Substitutions in a nanobody against pathogenesis-related protein 1

The target is pathogenesis-related protein 1 from flowering plants.

Target sequence: MIGPTWDAKLASYAPSYAHKRAGDCDMIHSGGPYGENLAWGSWDMSGIEAVKLWVDEKPFYNYNSNTCAPGKMCGHYTQVVWRNSLRVGCGKVKCKTGGAFISCNYDPPGNIIGQKPY

Starting nanobody, numbered sequentially like the target: EVQLVESGGGLVRAGGSLRLSCAASLRSPSLRIRQMGWFRQDPGKEREFVAAIFQGRSYTSYPDSVKGRFTISKDNARNAVYLQMNNLKPEDTAVYYCAVEVWDEGTGRFPVYWGQGTQVTVSS

Folding the sequences together gives this model.
């Protein structure tokens, strides 16, 4: 299986939204037409660190039942590995309040209700 | 909190049509609909995905069993979703459930809420 391809539209969308959040870096989704993973760190978080945060949800995800362990989140991981999300684009900004805010967007969007990521 | 109101179920002959409706009431301004969908379930079996539509765009998804016969649509102003079911077959008989996934801005979570279901019966 081939992972997603970097896409110019998403690589424009994601950093544009990240700049919109730079003043507060609140973890608020853009509400746009794409799948979206957000990350924030109080340090100069890298894209690799953001992906690690998202993928580290994997142990909480139960594939057979398509559920997430109580009290946990699995949606970042399932979006990262979503088979039919063919395109990705990301952006990073430094926050006015310190730290970094990272957005990645996926097209087609993943995490379709009732479906498994793979 | 989210409340779902379903309607449109009933009895229809094979080859006929039905239109299901579902409206979501969001009790908090911090909630935003990400997607709405329809599922169906026969007694004793697992719930089967039927259709989904995303709020932010007209991206839709269907399994092969209903593709070409069922159409999901939305009315964003009313937070409503519809399922037009054409060329119905006896195997489409099931309880149909509306579901909504919302984004909770305050928690960053995507809870899913379910309706109580509406019966669709397709007679030969």
């Amino acid at each position: 299986m081939i992972g997603p391809t970097w896409d110019a539209k998403l690589a424009s969308y994601a950093p544009s939204y990240a700049h919109k959040r730079a003043g507060d870096c609140d973890m608020i989704h853009s509400g746009g037409p794409y799948g979206e993973n957000l990350a924030w760190g109080s340090w100069d978080m890298s894209g690799i660190e953001a992906v690690k945060l998202w993928v580290d949800e994997k142990p909480f995800y139960n594939y057979n039942s398509n559920t997430c362990a109580p009290g946990k989140m699995c949606g970042h991981y399932t979006q990262v590995v979503w088979r039919n999300s063919l395109r990705v684009g990301c952006g990073k900004v430094k926050c006015k309040t310190g730290g970094a805010f990272i957005s990645c967007n996926y097209d087609p969007p993943g995490n379709i209700i009732g479906q498994k990521p793979y | 909190e989210v409340q779902l109101v379903e309607s449109g179920g009933g009895l229809v002959r094979a080859g006929g049509s039905l239109r299901l409706s579902c409206a979501a009431s969001l009790r908090s301004p911090s909630l935003r609909i990400r997607q709405m969908g329809w599922f169906r379930q026969d007694p004793g079996k697992e719930r089967e995905f039927v259709a989904a539509i995303f709020q932010g765009r007209s991206y839709t998804s269907y399994p092969d069993s209903v593709k070409g016969r069922f159409t999901i649509s939305k009315d964003n102003a009313r937070n409503a979703v519809y399922l037009q079911m054409n060329n119905l077959k006896p195997e489409d008989t099931a309880v149909y459930y509306c579901a909504v996934e919302v984004w909770d801005e305050g928690t960053g979570r995507f809870p899913v809420y379910w309706g109580q279901g509406t019966q669709v019966t397709v007679s030969s």

All structures and binding outcomes here are computed predictions, and none comes from an assay.

The first design makes the binder substitutions F54Y+R109H+V112S. F54 (CDR2) lies against target P109 and I112. In CDR3, R109 hydrogen-bonds to the backbone of target G71 and K72, and V112 contacts target I113. Is predicted binding an improvement or a regression over the start?

Result: A regression. No reliable pose emerges, so the cause is unclear, and the start remains the running best.

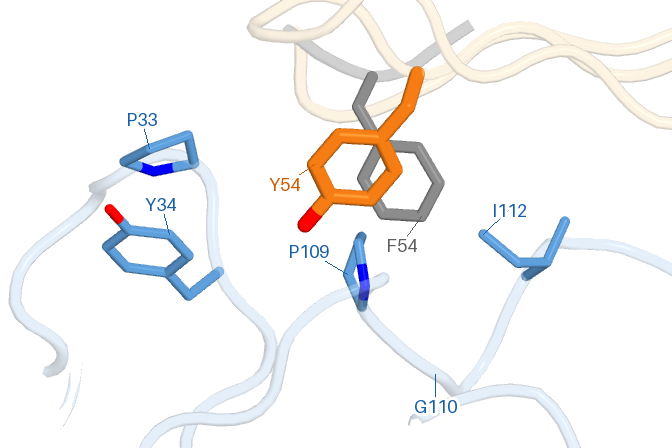
F54Y near target P109 and I112, with the old side chain gray, the new one orange and target residues blue. Here and below, any dashes link polar atoms that lie close in one sampled model; only those that persist from model to model count as bonds in the text.

In G56A+W103D, G56 (CDR2) grazes target P33, while W103 (CDR3) rests on target I28 and H29. Is predicted binding lower or higher afterward?

Result: Higher, and both substitutions are kept. A56 brushes target G31, G32 and P33, D103 only skims H29, and binder E105 now reaches target I28. Removing the bulky ring may let CDR3 settle differently, though neither change is tested alone.

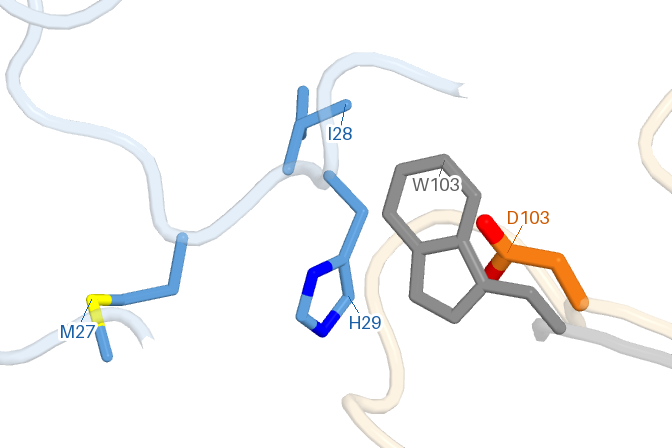
W103D beside target M27, I28 and H29.

E105K+G108S alters CDR3, where E105 contacts target I28 and G108 grazes target M73. Is the target predicted to be held more firmly than by the running best?

Result: Yes, more firmly, and both carry forward. K105 keeps the I28 contact, S108 brushes target M27 and M73, and binder R32 gains target G31. Lysine's long hydrocarbon stem may suit isoleucine, but the pair shares the credit.

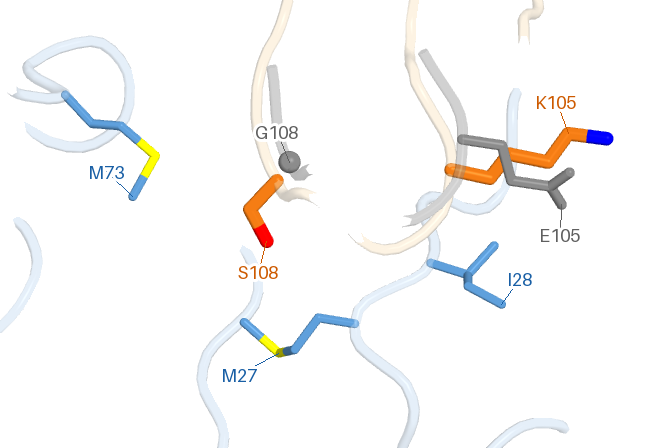
E105K+G108S with target M27, I28 and M73.

In Y59I+R109S+V112I, Y59 (CDR2) covers target P108, P109 and I112, R109 now leans on target M73, and V112 grazes target I113. True or false: this design is predicted to bind less tightly than the running best.

Result: True, much less tightly. I59 reaches only P109, S109 loses contact, and binder R34 loses its hydrogen bond to target N111. Isoleucine probably cannot replace a broad ring lying across prolines.

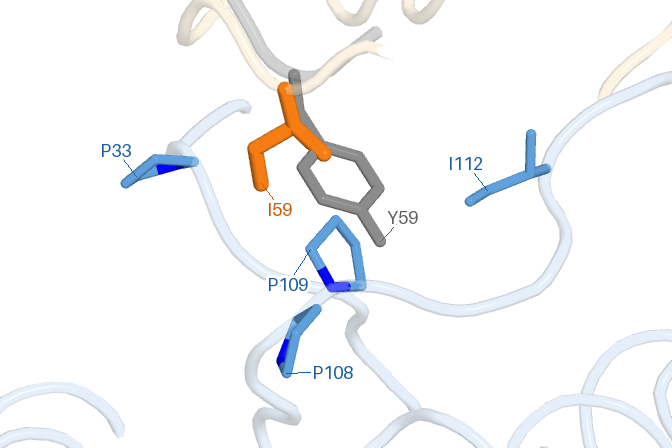
Y59I facing target P108, P109 and I112.

Q55L+R57A changes CDR2. Q55 has no lasting contact, whereas R57 rests on target P33, hydrogen-bonds to its backbone and forms a salt bridge with target D107. Is predicted binding an improvement or a regression?

Result: A regression. L55 stays free, and A57 keeps only nonpolar contact with P33. Binder R34, F49 and K105 also lose contacts. The missing polar bonds may matter in this combination.

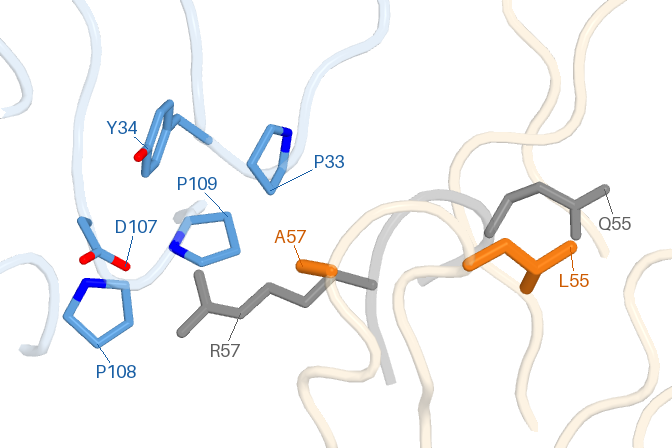
Q55L+R57A near target P33 and D107.

In F54W+A99L, F54 sits against target P109 and I112, and A99 (CDR3) grazes target I113. Is predicted binding lower or higher?

Result: Far lower. W54 keeps both partners and L99 presses on I113, but binder R34 loses its hydrogen bonds to target G110 and N111, and binder F49 leaves target Q115. The added bulk may hold the surfaces apart.

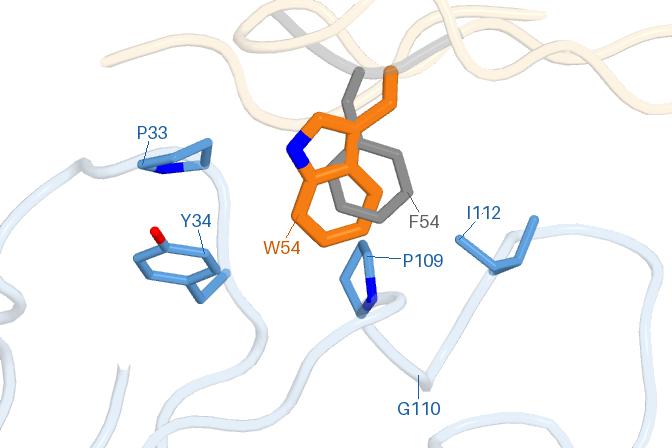
F54W against target P109 and I112.

A52M+E101P+D103Q replaces A52 (CDR2), which skims target I112 and I113, E101 (CDR3), which contacts target I113, and D103, which skims target H29. Does the modelled grip become firmer?

Result: No, it is much weaker. All three new residues contact those partners, but the pose shifts. Binder R32 loses target H29 and G31, and binder R34 trades its bond to target G110 for one to Y34. Methionine's bulk or proline's rigidity could be responsible.

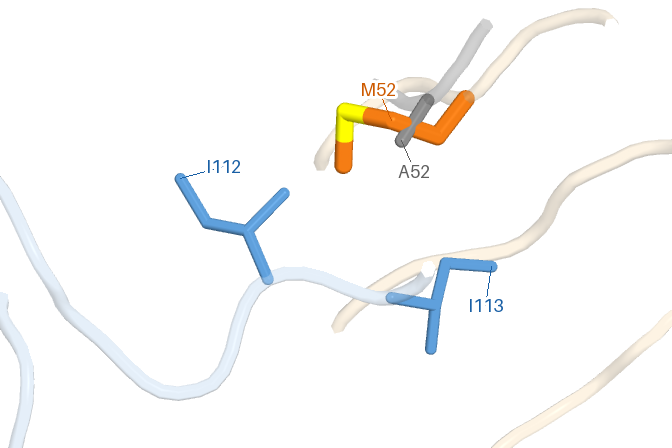
A52M next to target I112 and I113.

R57Y+D103N replaces the arginine that engages target P33 and D107 and the aspartate near target H29. True or false: predicted binding is looser than for the running best.

Result: True, far looser. The binder cannot be placed with confidence, so contacts offer no explanation. Both substitutions remove a charge.

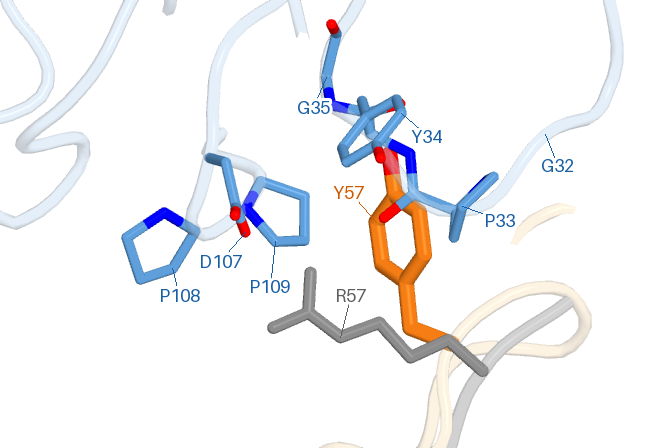
R57Y, overlaid on the earlier design's pose, near target P33 and D107.

In S61L+D103T, S61 (CDR2) touches target I112 and D103 skims target H29. Is predicted binding an improvement or a regression?

Result: A large regression. L61 reaches target I112 and Q115, T103 loses contact, and binder R32 and F49 lose target G31 and G114, respectively. Leucine may crowd the site, or the aspartate may matter more than its light contact suggests.

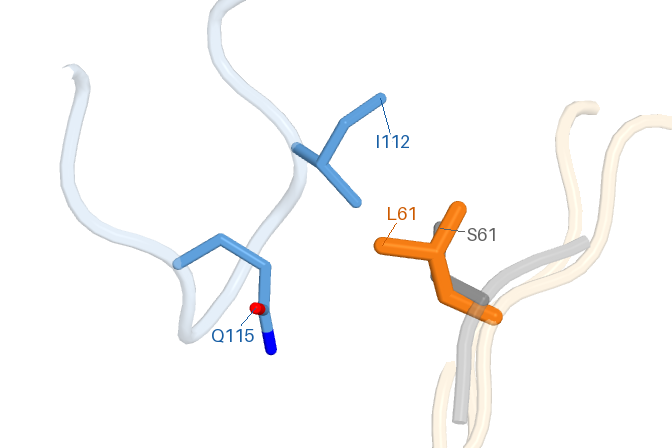
S61L beside target I112 and Q115.

R34Y+R57Q+R109Y replaces three arginines. R34 (CDR1) hydrogen-bonds to the backbone of target G110 and N111, R57 engages target P33 and D107, and R109 contacts target M73. Is predicted binding lower or higher?

Result: Far lower, with no dependable pose. Tyrosine probably cannot reproduce R34's paired backbone bonds, though the three effects cannot be separated.

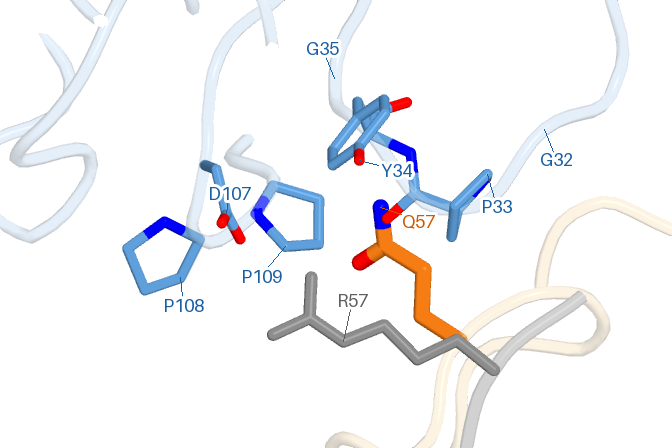
R57Q, superimposed on the earlier design's pose, near target P33 and D107.

F54N+Y59F changes two CDR2 rings. Both touch target P109 and I112, and Y59 also covers target P108. Is the target predicted to be bound more firmly?

Result: No, far less firmly, and the pose is uncertain. Polar asparagine is probably a poor match for this nonpolar patch, and losing the tyrosine hydroxyl may also contribute.

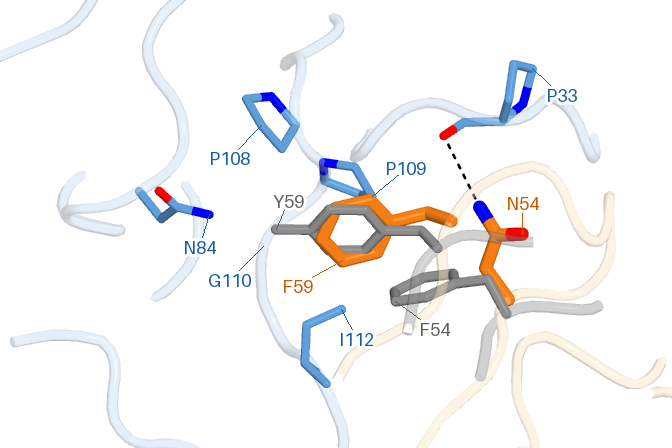
Y59F+F54N around target P108, P109 and I112.

In F54I+R57A+D104N, F54 contacts target P109 and I112, R57 engages target P33 and D107, and D104 (CDR3) has no stable partner. True or false: this design is predicted to bind less tightly.

Result: False; it is predicted to bind more tightly, and all three are kept. I54 contacts only I112, A57 rests on P33, and N104 stays free. A compact hydrophobic residue may fit position 54 better. R57A also appeared in a weaker design, so its companions may supply the gain, but the salt bridge is evidently dispensable here.

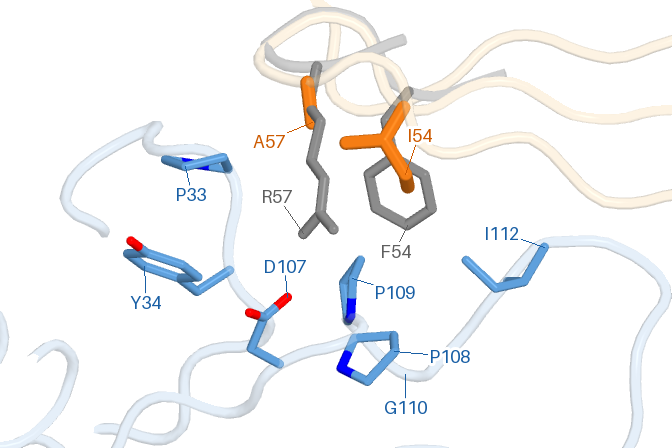
R57A+F54I near target P33, D107 and I112.

In Q35Y+S108L, Q35 (CDR1) hydrogen-bonds to the backbone of target N111 and I113 and nestles against I112 and I113. S108 brushes target M27 and M73. Is predicted binding an improvement or a regression?

Result: A large regression, without a trustworthy pose. Glutamine's amide can donate and accept hydrogen bonds in a compact arrangement that tyrosine probably cannot copy. L108 may share the blame.

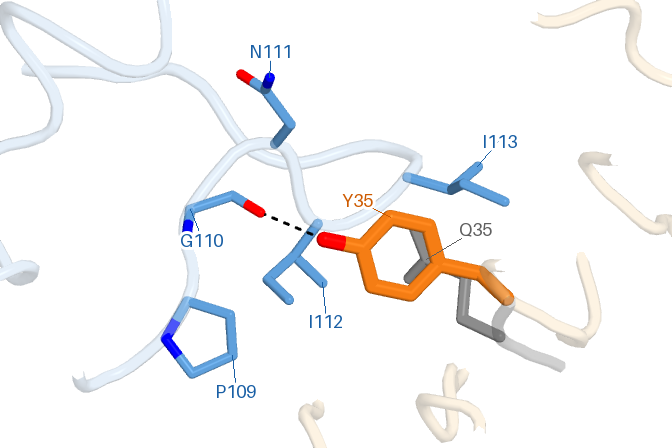
Q35Y by target N111, I112 and I113.

Q55L+P111T changes a CDR2 and a CDR3 residue, neither in lasting contact with the target. Is predicted binding lower or higher?

Result: Neither; it is essentially the same, and the running best stands. Both new side chains stay clear of the target, which probably explains the tolerance. Binder I54 and S108 gain contact with target P109 and M27, respectively, without evident benefit.

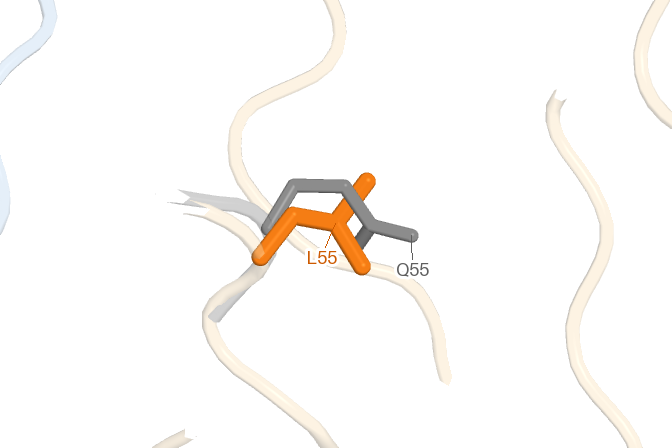
Q55L, with no target residue near enough to show.

Q55L+S58D+P111T adds a change at S58 (CDR2), which also lacks a stable partner. Is the predicted hold firmer than that of the running best?

Result: No, about as firm, and nothing is kept. None of the three engages the target, so the new charge seems to have little to act on. Binder I54 and R109 gain contacts while K105 loses one.

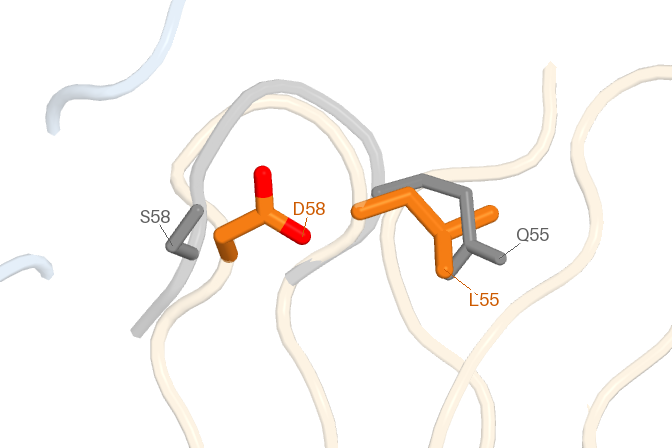
Q55L+S58D, with no target residue in range.

In R32I+Y59N, R32 (CDR1) hydrogen-bonds to the backbone of target H29 and touches G31, while Y59 spans target P108, P109 and I112. True or false: predicted binding is less tight.

Result: True, much less tight. I32 loses contact and N59 retains only P109. Isoleucine's side chain cannot hydrogen-bond and asparagine covers little surface, so both losses plausibly count.

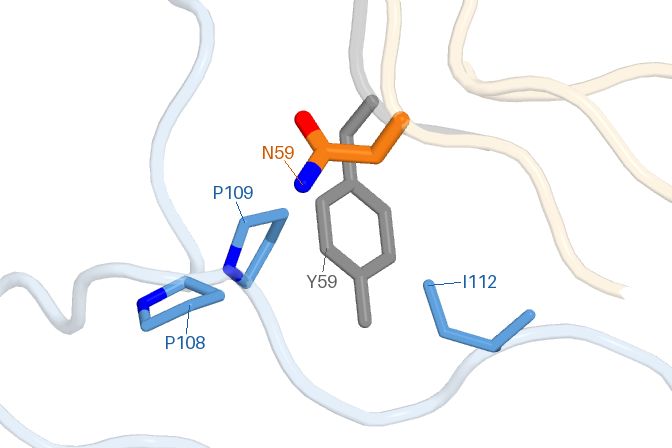
Y59N opposite target P108, P109 and I112.

P29S+P111T replaces prolines in CDR1 and CDR3, neither in steady contact with the target. Is predicted binding an improvement or a regression?

Result: Neither; it is on par, and the pair is not kept. Both positions remain off the interface, and a new hydrogen bond from binder S108 to the backbone of target M27 brings no clear gain.

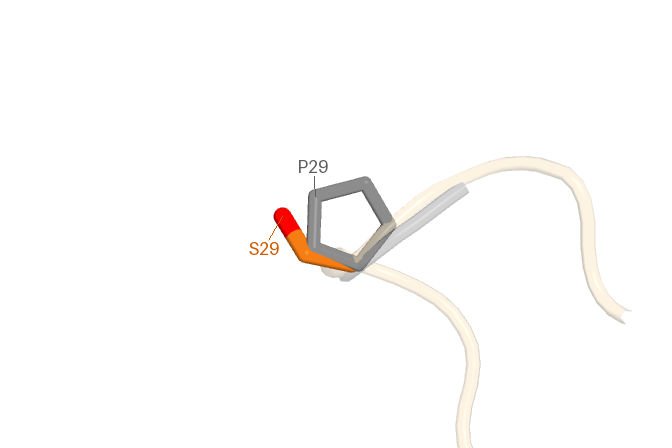
P29S, with no target residue close by.

The best design overall carries F54I+G56A+R57A+W103D+D104N+E105K+G108S. It is predicted to bind far better than the start, with a confidently modelled interface.

Final sequence: EVQLVESGGGLVRAGGSLRLSCAASLRSPSLRIRQMGWFRQDPGKEREFVAAIIQAASYTSYPDSVKGRFTISKDNARNAVYLQMNNLKPEDTAVYYCAVEVDNKGTSRFPVYWGQGTQVTVSS

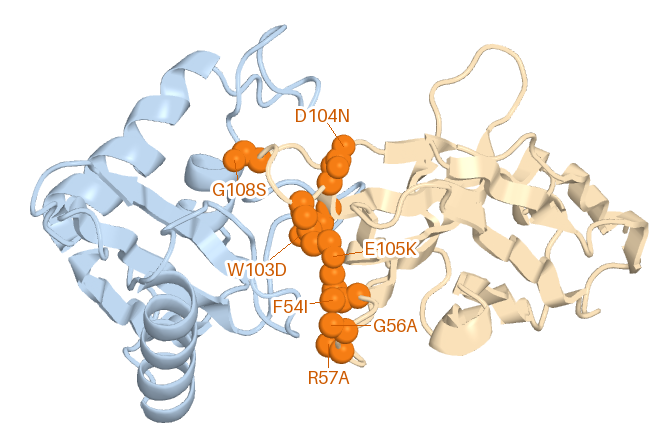
The final complex, with the target pale blue, the binder pale orange and substituted side chains as orange spheres.

The predictions favor a binder that hydrogen-bonds to the target's loop backbones and covers their nonpolar side chains. Binder R34 and Q35 bond to target G110, N111 and I113, and binder R32 to target H29. Binder Y59 lies across target P108, P109 and I112, while framework F39 and F49 cover the target's I113 to Q115 stretch. Compact hydrophobic residues appear to suit binder position 54, against target I112, and positions 56 and 57, against target G32 and P33. Binder K105 and F110 meet target I28 and H29.

The predictions argue against replacing binder R32, R34, Q35, Y59 or D103, and against extra bulk at 52, 54, 61 or 99, though each warning rests on combined substitutions. The changes tried at binder 29, 55, 58 and 111, away from the interface, offer no predicted gain.